# Refining a minibinder against an Acidithiobacillus integrase

The target was an integrase from Acidithiobacillus, possibly a single domain of it.

Target sequence: MEALTNPVELVRKPRLPQGRDRRLVGDEETRLLDTCQAMNPELASIVVVATETAMRQGEIMGMTWDKVDLKRQTVTLEDTKNGEKRIVPLTTKATQILRDLPRNLDGKVWTYTQEGLRASYIKAVKKAGIEGLTFHDLRHEGTSRFFEKGLGLMQVSAITGHKDMQMLKRYTHLKPEDLVKLLG

Starting binder, 64 residues: QMPLGDLPVEKLLKEDKDLFVSAFLDFMDYGAEDPEIPLGTLRIMLEVQRRYMEREARRQAGRQ

Modelled complex:
């Protein structure tokens, strides 16, 4: 078992992240949702849930009704990759969307397959006249909105999902002088 | 002397906020798979914090 304090890990020069920072701008959200609604109302509902919860695509597509609590306004995710469970809060808007959905006999929240969703979403983005907006960018949008509401780093991490909360917790206590040690 | 967890992300300039969120999500999505990602995220978050603190110091001095 490697300890989290392994000094070899701390002496490496850190890499800059290469993640996307795409946000919905101008009237893009309105155009996207209107387009999705016209193509398939389920697609519009999925996009709203994605931006309201910041959930990953696979997590959204894996939702089952036995994990949705409309009274408490939560959805429970079991992270099969890491085996951890997290509870995602739902806004009133997301809750109402879910409340209004038909109940499938197989217990799944959505009828789309992952492949079908990807294809429809790409088509919707193009029809809406939007450049370069991936489904994953909706997670960036939702995460940004949580921070903009004033939620702290640990609160947002609990919503957006990380297995190693202890490592992140250590980061939240770091001060600028701790950086000098890491950057050398 | 602000701990990173106290950084008011909502008060960051747009570019720094976007960079912070991207680094945060890289950590959340890929940090367990690549040990370079947690360090890169930490570097970015602390640099964004440094920029915020510098900007706040200039604002306070400029108001004098």
């Amino acid at each position: 078992m490697e300890a989290l304090t392994n000094p070899v890990e701390l002496v490496r020069k850190p890499r800059l992240p290469q993640g996307r920072d795409r946000r919905l701008v101008g009237d893009e959200e309105t155009r996207l949702l209107d387009t999705c609604q016209a193509m398939n109302p389920e697609l519009a509902s999925i996009v709203v849930v994605a931006t309201e919860t910041a959930m990953r695509q696979g997590e959204i597509m894996g939702m089952t009704w036995d994990k949705v609590d409309l009274k408490r306004q939560t959805v429970t995710l079991e992270d099969t990759k890491n085996g951890e469970k997290r509870i995602v809060p739902l806004t009133t808007k997301a809750t109402q969307i879910l409340r209004d959905l038909p109940r499938n006999l197989d217990g799944k929240v959505w009828t789309y397959t992952q492949e079908g969703l990807r294809a429809s979403y790409i088509k919707a983005v193009k029809k809406a006249g939007i450049e370069g907006l991936t489904f994953h960018d909706l997670r960036h949008e939702g995460t940004s909105r949580f921070f903009e509401k004033g939620l702290g780093l640990m609160q947002v991490s609990a919503i957006t999902g990380h297995k190693d909360m202890q490592m992140l917790k250590r980061y939240t206590h770091l001060k600028p002088e701790d950086l000098v040690k890491l950057l050398g | 002397q602000m701990p990173l967890g106290d950084l008011p992300v909502e008060k960051l300039l747009k570019e720094d906020k976007d960079l912070f969120v991207s680094a945060f999500l890289d950590f959340m999505d890929y940090g367990a798979e690549d040990p370079e990602i947690p360090l890169g995220t930490l570097r970015i978050m602390l640099e964004v914090q440094r920029r915020y603190m510098e900007r706040e110091a200039r604002r306070q001095a400029g108001r004098q």

The site centered on the target's helices spanning Arg139 to Ser157, where nonpolar Phe147, Leu153 and Val156 lay among polar and charged residues. The binder's first helix rested there, while its N-terminal loop and second helix reached the target stretch from Met167 to Leu183.

All structures and binding effects described here came from computational prediction, not from experiments. Each step made substitutions in the parent sequence, the best binder so far, and was compared with it.

## 1. Leu25→Val + Leu42→Phe

In the binder's first helix, Leu25 touched target Arg139, His140 and Thr143; in the second, Leu42 touched target Tyr171 and Leu174. The variant came out behind in the prediction and was dropped. Valine no longer reached Arg139, and phenylalanine traded Leu174 for target Leu168. Binder Leu4 also lost its backbone hydrogen bond to Leu174. Either substitution could have been responsible.

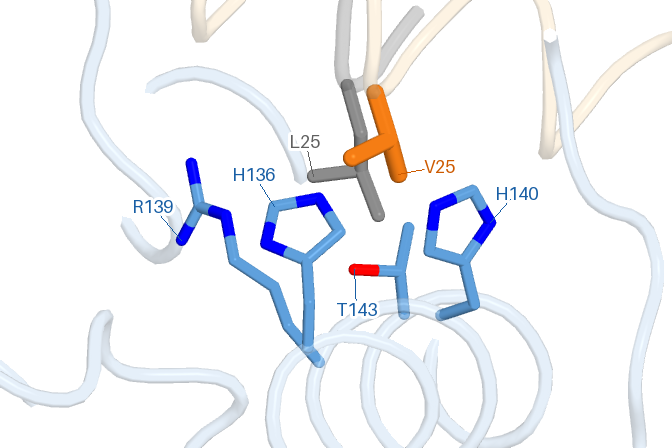
Leu25→Val beside target Arg139, His140 and Thr143, with the old side chain gray, the new one orange and target residues blue. The close-ups each come from a single predicted structure, whose polar contacts are dashed; only those that persist from model to model count as bonds in the text.

## 2. Met2→Ser + Phe24→Pro

Met2, in the binder's opening loop, only grazed the target, whereas Phe24 nestled among target Thr143, Phe147, Leu153, Val156 and Ser157. The prediction put this pair far behind. No reliable binding arrangement emerged, probably because proline both removed the aromatic ring and disrupted the helix backbone.

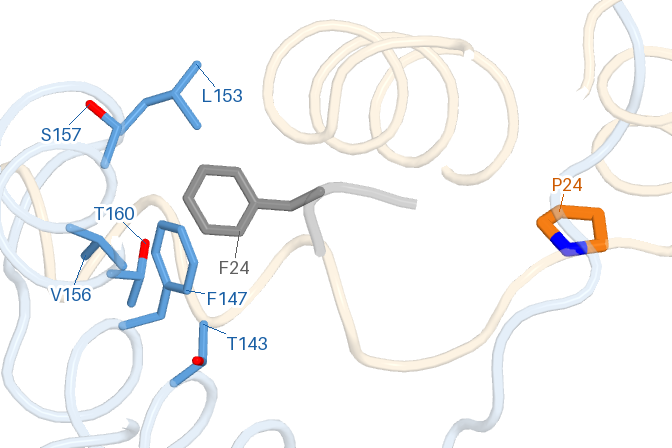
Phe24→Pro, overlaid on the parent's pose, with target Phe147, Leu153 and Val156.

## 3. Met2→Trp + Pro3→Tyr

Next to the loosely engaged Met2, binder Pro3 leaned on target His173. With aromatics at both positions, the design came out behind. Tyr3 kept His173 and added target Lys175, but Trp2 merely brushed the surface, and binder Asp34 lost its salt bridge to target Arg15. The extra bulk apparently bought little.

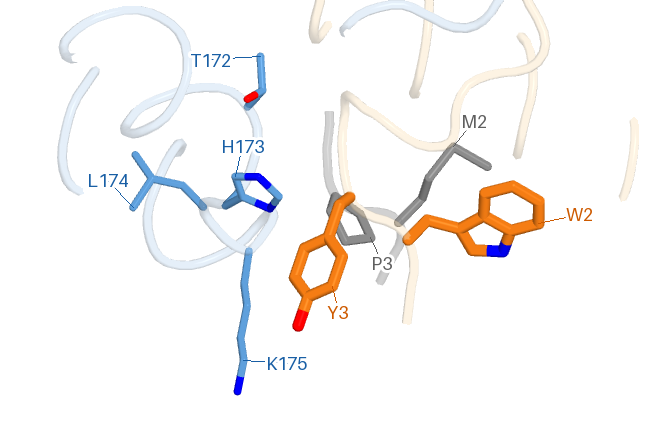
Met2→Trp + Pro3→Tyr along target Thr172 to Lys175.

## 4. Leu25→Val + Glu36→Asn

Binder Leu25 lay against target Arg139, His140 and Thr143, and second-helix Glu36 formed a salt bridge with target Arg12. This combination finished behind the parent sequence. Valine again missed Arg139, Asn36 found no stable partner, and the binder shifted. The repetition suggested that valine was too short, although it was never tested alone.

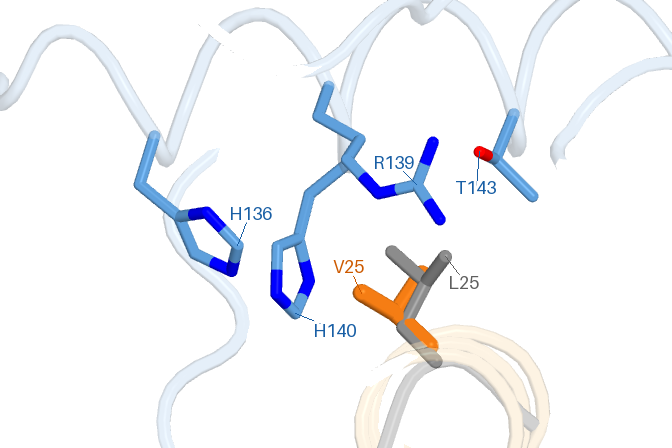
Leu25→Val near target His136, Arg139, His140 and Thr143.

## 5. Pro3→Asp + Glu36→Lys

These substitutions changed the binder's partners for target His173 and Arg12. The prediction came out about level, so the parent sequence stayed. Asp3 still touched His173, while Lys36 made no lasting contact. The Arg12 salt bridge therefore looked dispensable, though new packing between binder Leu4 and target Leu153 may have compensated.

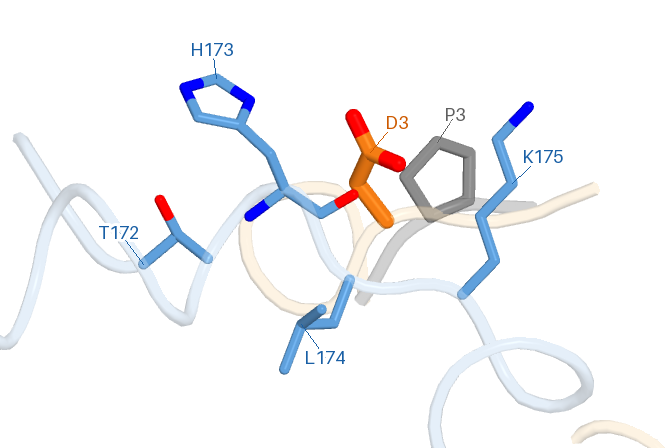
Pro3→Asp beside target His173 and its neighbors.

## 6. Glu10→Tyr + Ala23→Phe

Glu10, in the binder's loop, touched target Glu148; first-helix Ala23 had no consistent target contact. The variant fell far behind in the prediction. It could not be placed with confidence, leaving no contacts to explain why, though large rings might have disturbed the binder's own fold.

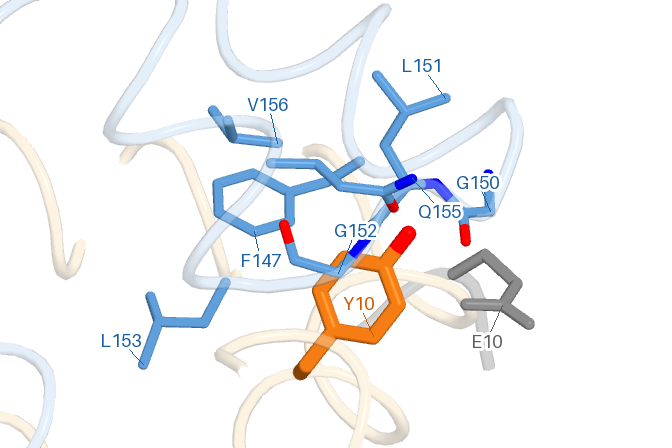
Glu10→Tyr, overlaid on the parent's pose, near target Phe147, Gly150 and Leu153.

## 7. Asp18→Thr + Glu33→Arg

In the first helix, Asp18 sat near the like-charged target Asp21 and made a backbone hydrogen bond to target His140, while Glu33 had no regular target partner. The pair came out far behind. Thr18 hydrogen-bonded to Asp21, but the binder moved and lost its hydrogen bonds to target His140 and His162 and its salt bridge to target Arg15. Those losses perhaps outweighed any relief from repulsion.

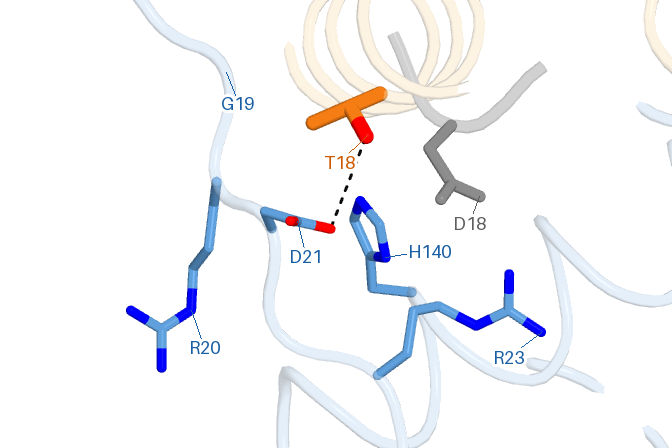
Asp18→Thr with target Arg20, Asp21 and His140.

## 8. Pro3→Arg + Glu33→Leu

Binder Pro3 contacted target His173, and Glu33 held nothing on the target steadily. Replacing both left the design far behind, without a trustworthy pose. Both variants lacking Glu33 had now fared badly, hinting that its negative charge mattered, but each carried another substitution.

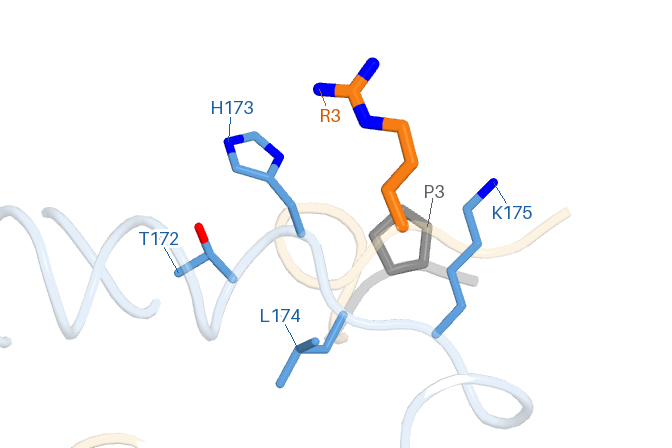
Pro3→Arg, overlaid on the parent's pose, by target His173 and Lys175.

## 9. Asp26→Met + Arg43→Lys

First-helix Asp26 skimmed target Gln18 and Gly19, and second-helix Arg43 touched target Leu183. The outcome was roughly a tie, and neither substitution was kept. Met26 reached target Arg15, Leu16 and Pro17, and Lys43 added target Val11 and Leu179. More contact did not, by itself, improve predicted binding.

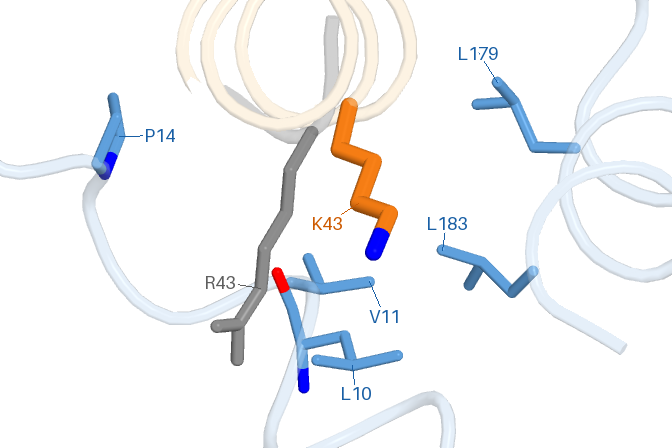
Arg43→Lys among target Val11, Leu179 and Leu183.

## 10. Phe24→Ile + Arg43→Tyr

Binder Phe24 filled the nonpolar patch around target Phe147, while Arg43 rested on target Leu183. In the prediction, this design came out behind. Ile24 retained only target Leu153, and Tyr43 turned toward target Val8, Lys13, Pro14 and Leu16. As in step 2, losing the broad phenylalanine ring was a plausible cause.

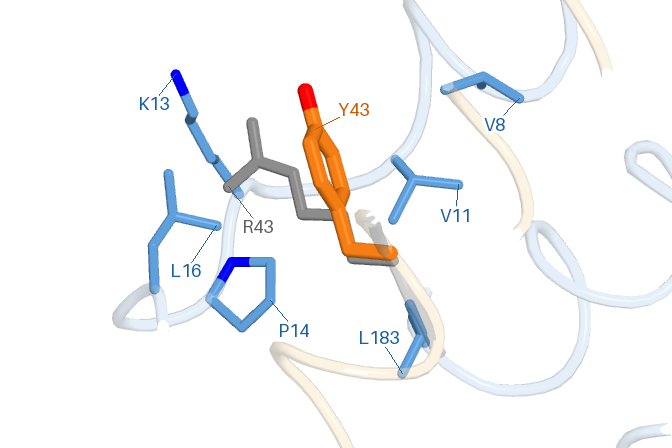
Arg43→Tyr with target Val8, Lys13, Pro14, Leu16 and Leu183.

## 11. Pro38→Arg + Leu39→Arg

Early in the second helix, Pro38 touched target Met167, and Leu39 had no persistent target contact. The variant came out far ahead in the prediction and became the parent sequence. Arg38 spanned target Met167 and Tyr171, while Arg39 just brushed target Leu182. The first helix gave up contact with target His162, but its Phe24 gained target Leu168 and its Met28 gained target Asp164 and Met165.

Arginine's long side chain and flat charged tip can lie well against methionine and aromatic rings. Removing a helical proline or a possibly exposed leucine may also have helped; the contributions were not separated.

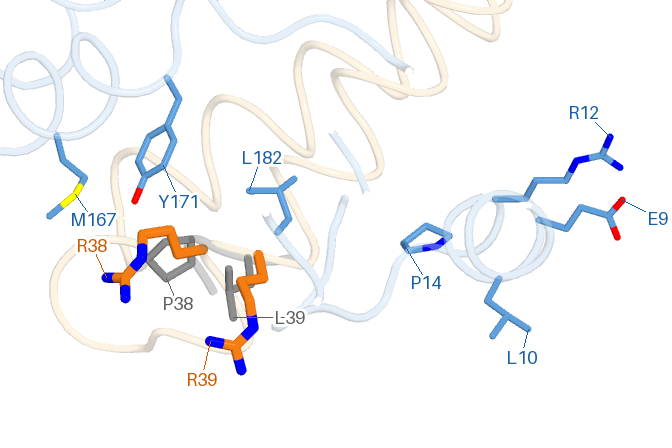
Pro38→Arg + Leu39→Arg with target Met167, Tyr171 and Leu182.

## 12. Phe27→Val + Arg39→Gln

First-helix Phe27 pressed against target Met167, Leu168 and Tyr171, and Arg39 grazed target Leu182. This pair landed far behind the new parent sequence. Val27 scarcely reached the target, and Gln39 made no stable contact. Lost aromatic packing seemed the likelier cause.

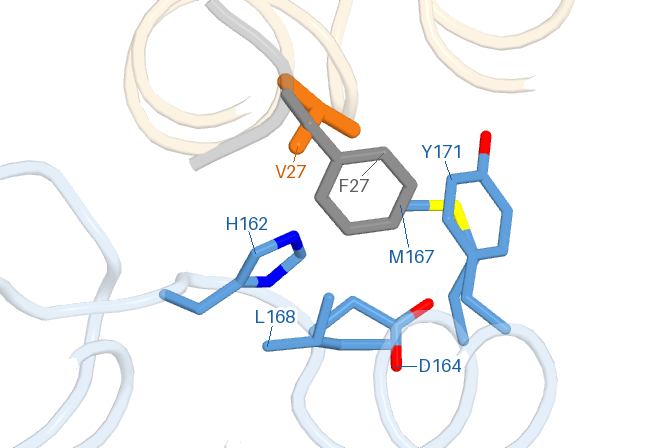
Phe27→Val facing target Met167, Leu168 and Tyr171.

## 13. Met2→Val + Leu46→Ala

Second-helix Leu46 lay across target Leu174, Lys175 and Pro176, which binder Met2 touched only lightly. The prediction was essentially unchanged, and the parent sequence stood. Val2 held no contact, Ala46 met target Leu179, and binder Arg39 and Leu42 gained target Leu183. Repacking may have offset the smaller side chain.

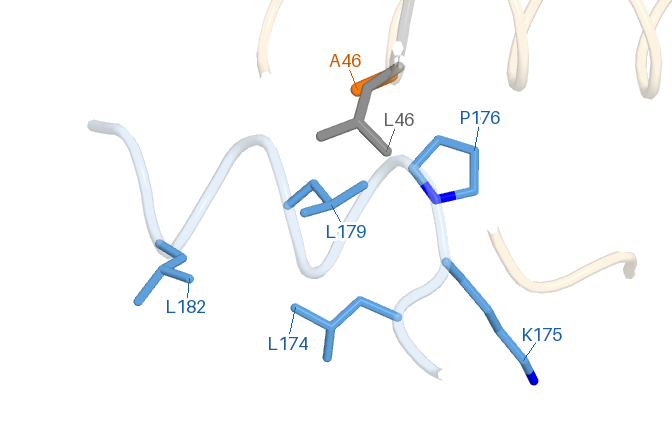
Leu46→Ala near target Leu174, Pro176 and Leu179.

## 14. Met28→Ile + Gln49→Leu

First-helix Met28 touched target Ser157, Gly161, Asp164 and Met165, with a backbone hydrogen bond to target Arg56. Second-helix Gln49 touched target Pro176. The design came out ahead in the prediction, and both substitutions were carried forward. Ile28 settled against target Ser157, Thr160 and His162, and binder Phe27 regained His162. Leu49 stayed on Pro176, plausibly suiting its nonpolar ring better than glutamine had.

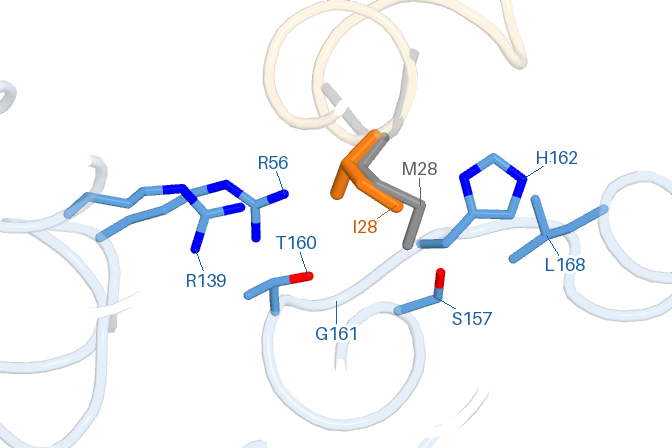
Met28→Ile beside target Ser157, Thr160 and His162.

## 15. Ile28→Met + Thr41→Ser

Binder Ile28 contacted target Ser157, Thr160 and His162, whereas second-helix Thr41 had no steady target partner. The variant came out about even and was not adopted. Methionine recovered its earlier packing, and Ser41 remained unengaged. This pointed toward Leu49 as the source of the previous gain, although the accompanying serine prevented a clean comparison.

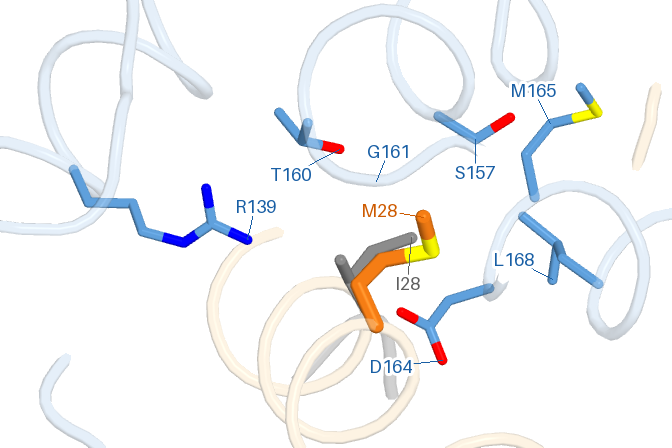
Ile28→Met with target Ser157, Gly161, Asp164 and Met165.

## What the predictions favored

The best design came from step 14 and carried Met28→Ile + Pro38→Arg + Leu39→Arg + Gln49→Leu. It came out far ahead of the starting binder, with a confidently predicted interface.

Final sequence: QMPLGDLPVEKLLKEDKDLFVSAFLDFIDYGAEDPEIRRGTLRIMLEVLRRYMEREARRQAGRQ

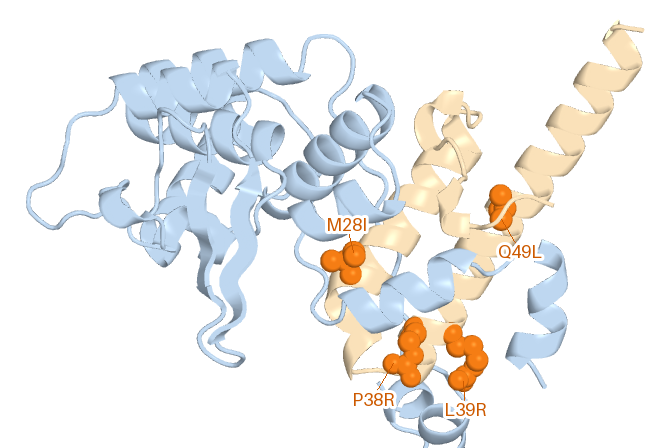
The final complex, with the target pale blue, the binder pale orange and the substituted side chains as orange spheres.

The predictions favored a hydrophobic face on the binder's first helix: Phe20, Val21 and Phe24 around target Phe147, leucine at 25 reaching target Arg139, an aromatic ring at 27 against target Leu168 and Tyr171, and isoleucine or methionine at 28. Salt bridges bordered it, joining binder Lys17 to target Glu148, binder Asp29 to target Arg56 and Arg139, and binder Glu33 to target Lys163. The binder's Leu4 and Gly5 supplied backbone hydrogen bonds around target Thr172. On the second helix, the preference was for arginines at 38 and 39 together, and probably a nonpolar residue at 49.

The substitutions to avoid, all judged in pairs, were smaller side chains at binder positions 24, 25 and 27, especially proline at 24, replacement of Asp18 or Glu33, and added aromatic bulk at 2 and 3 or at 10 and 23.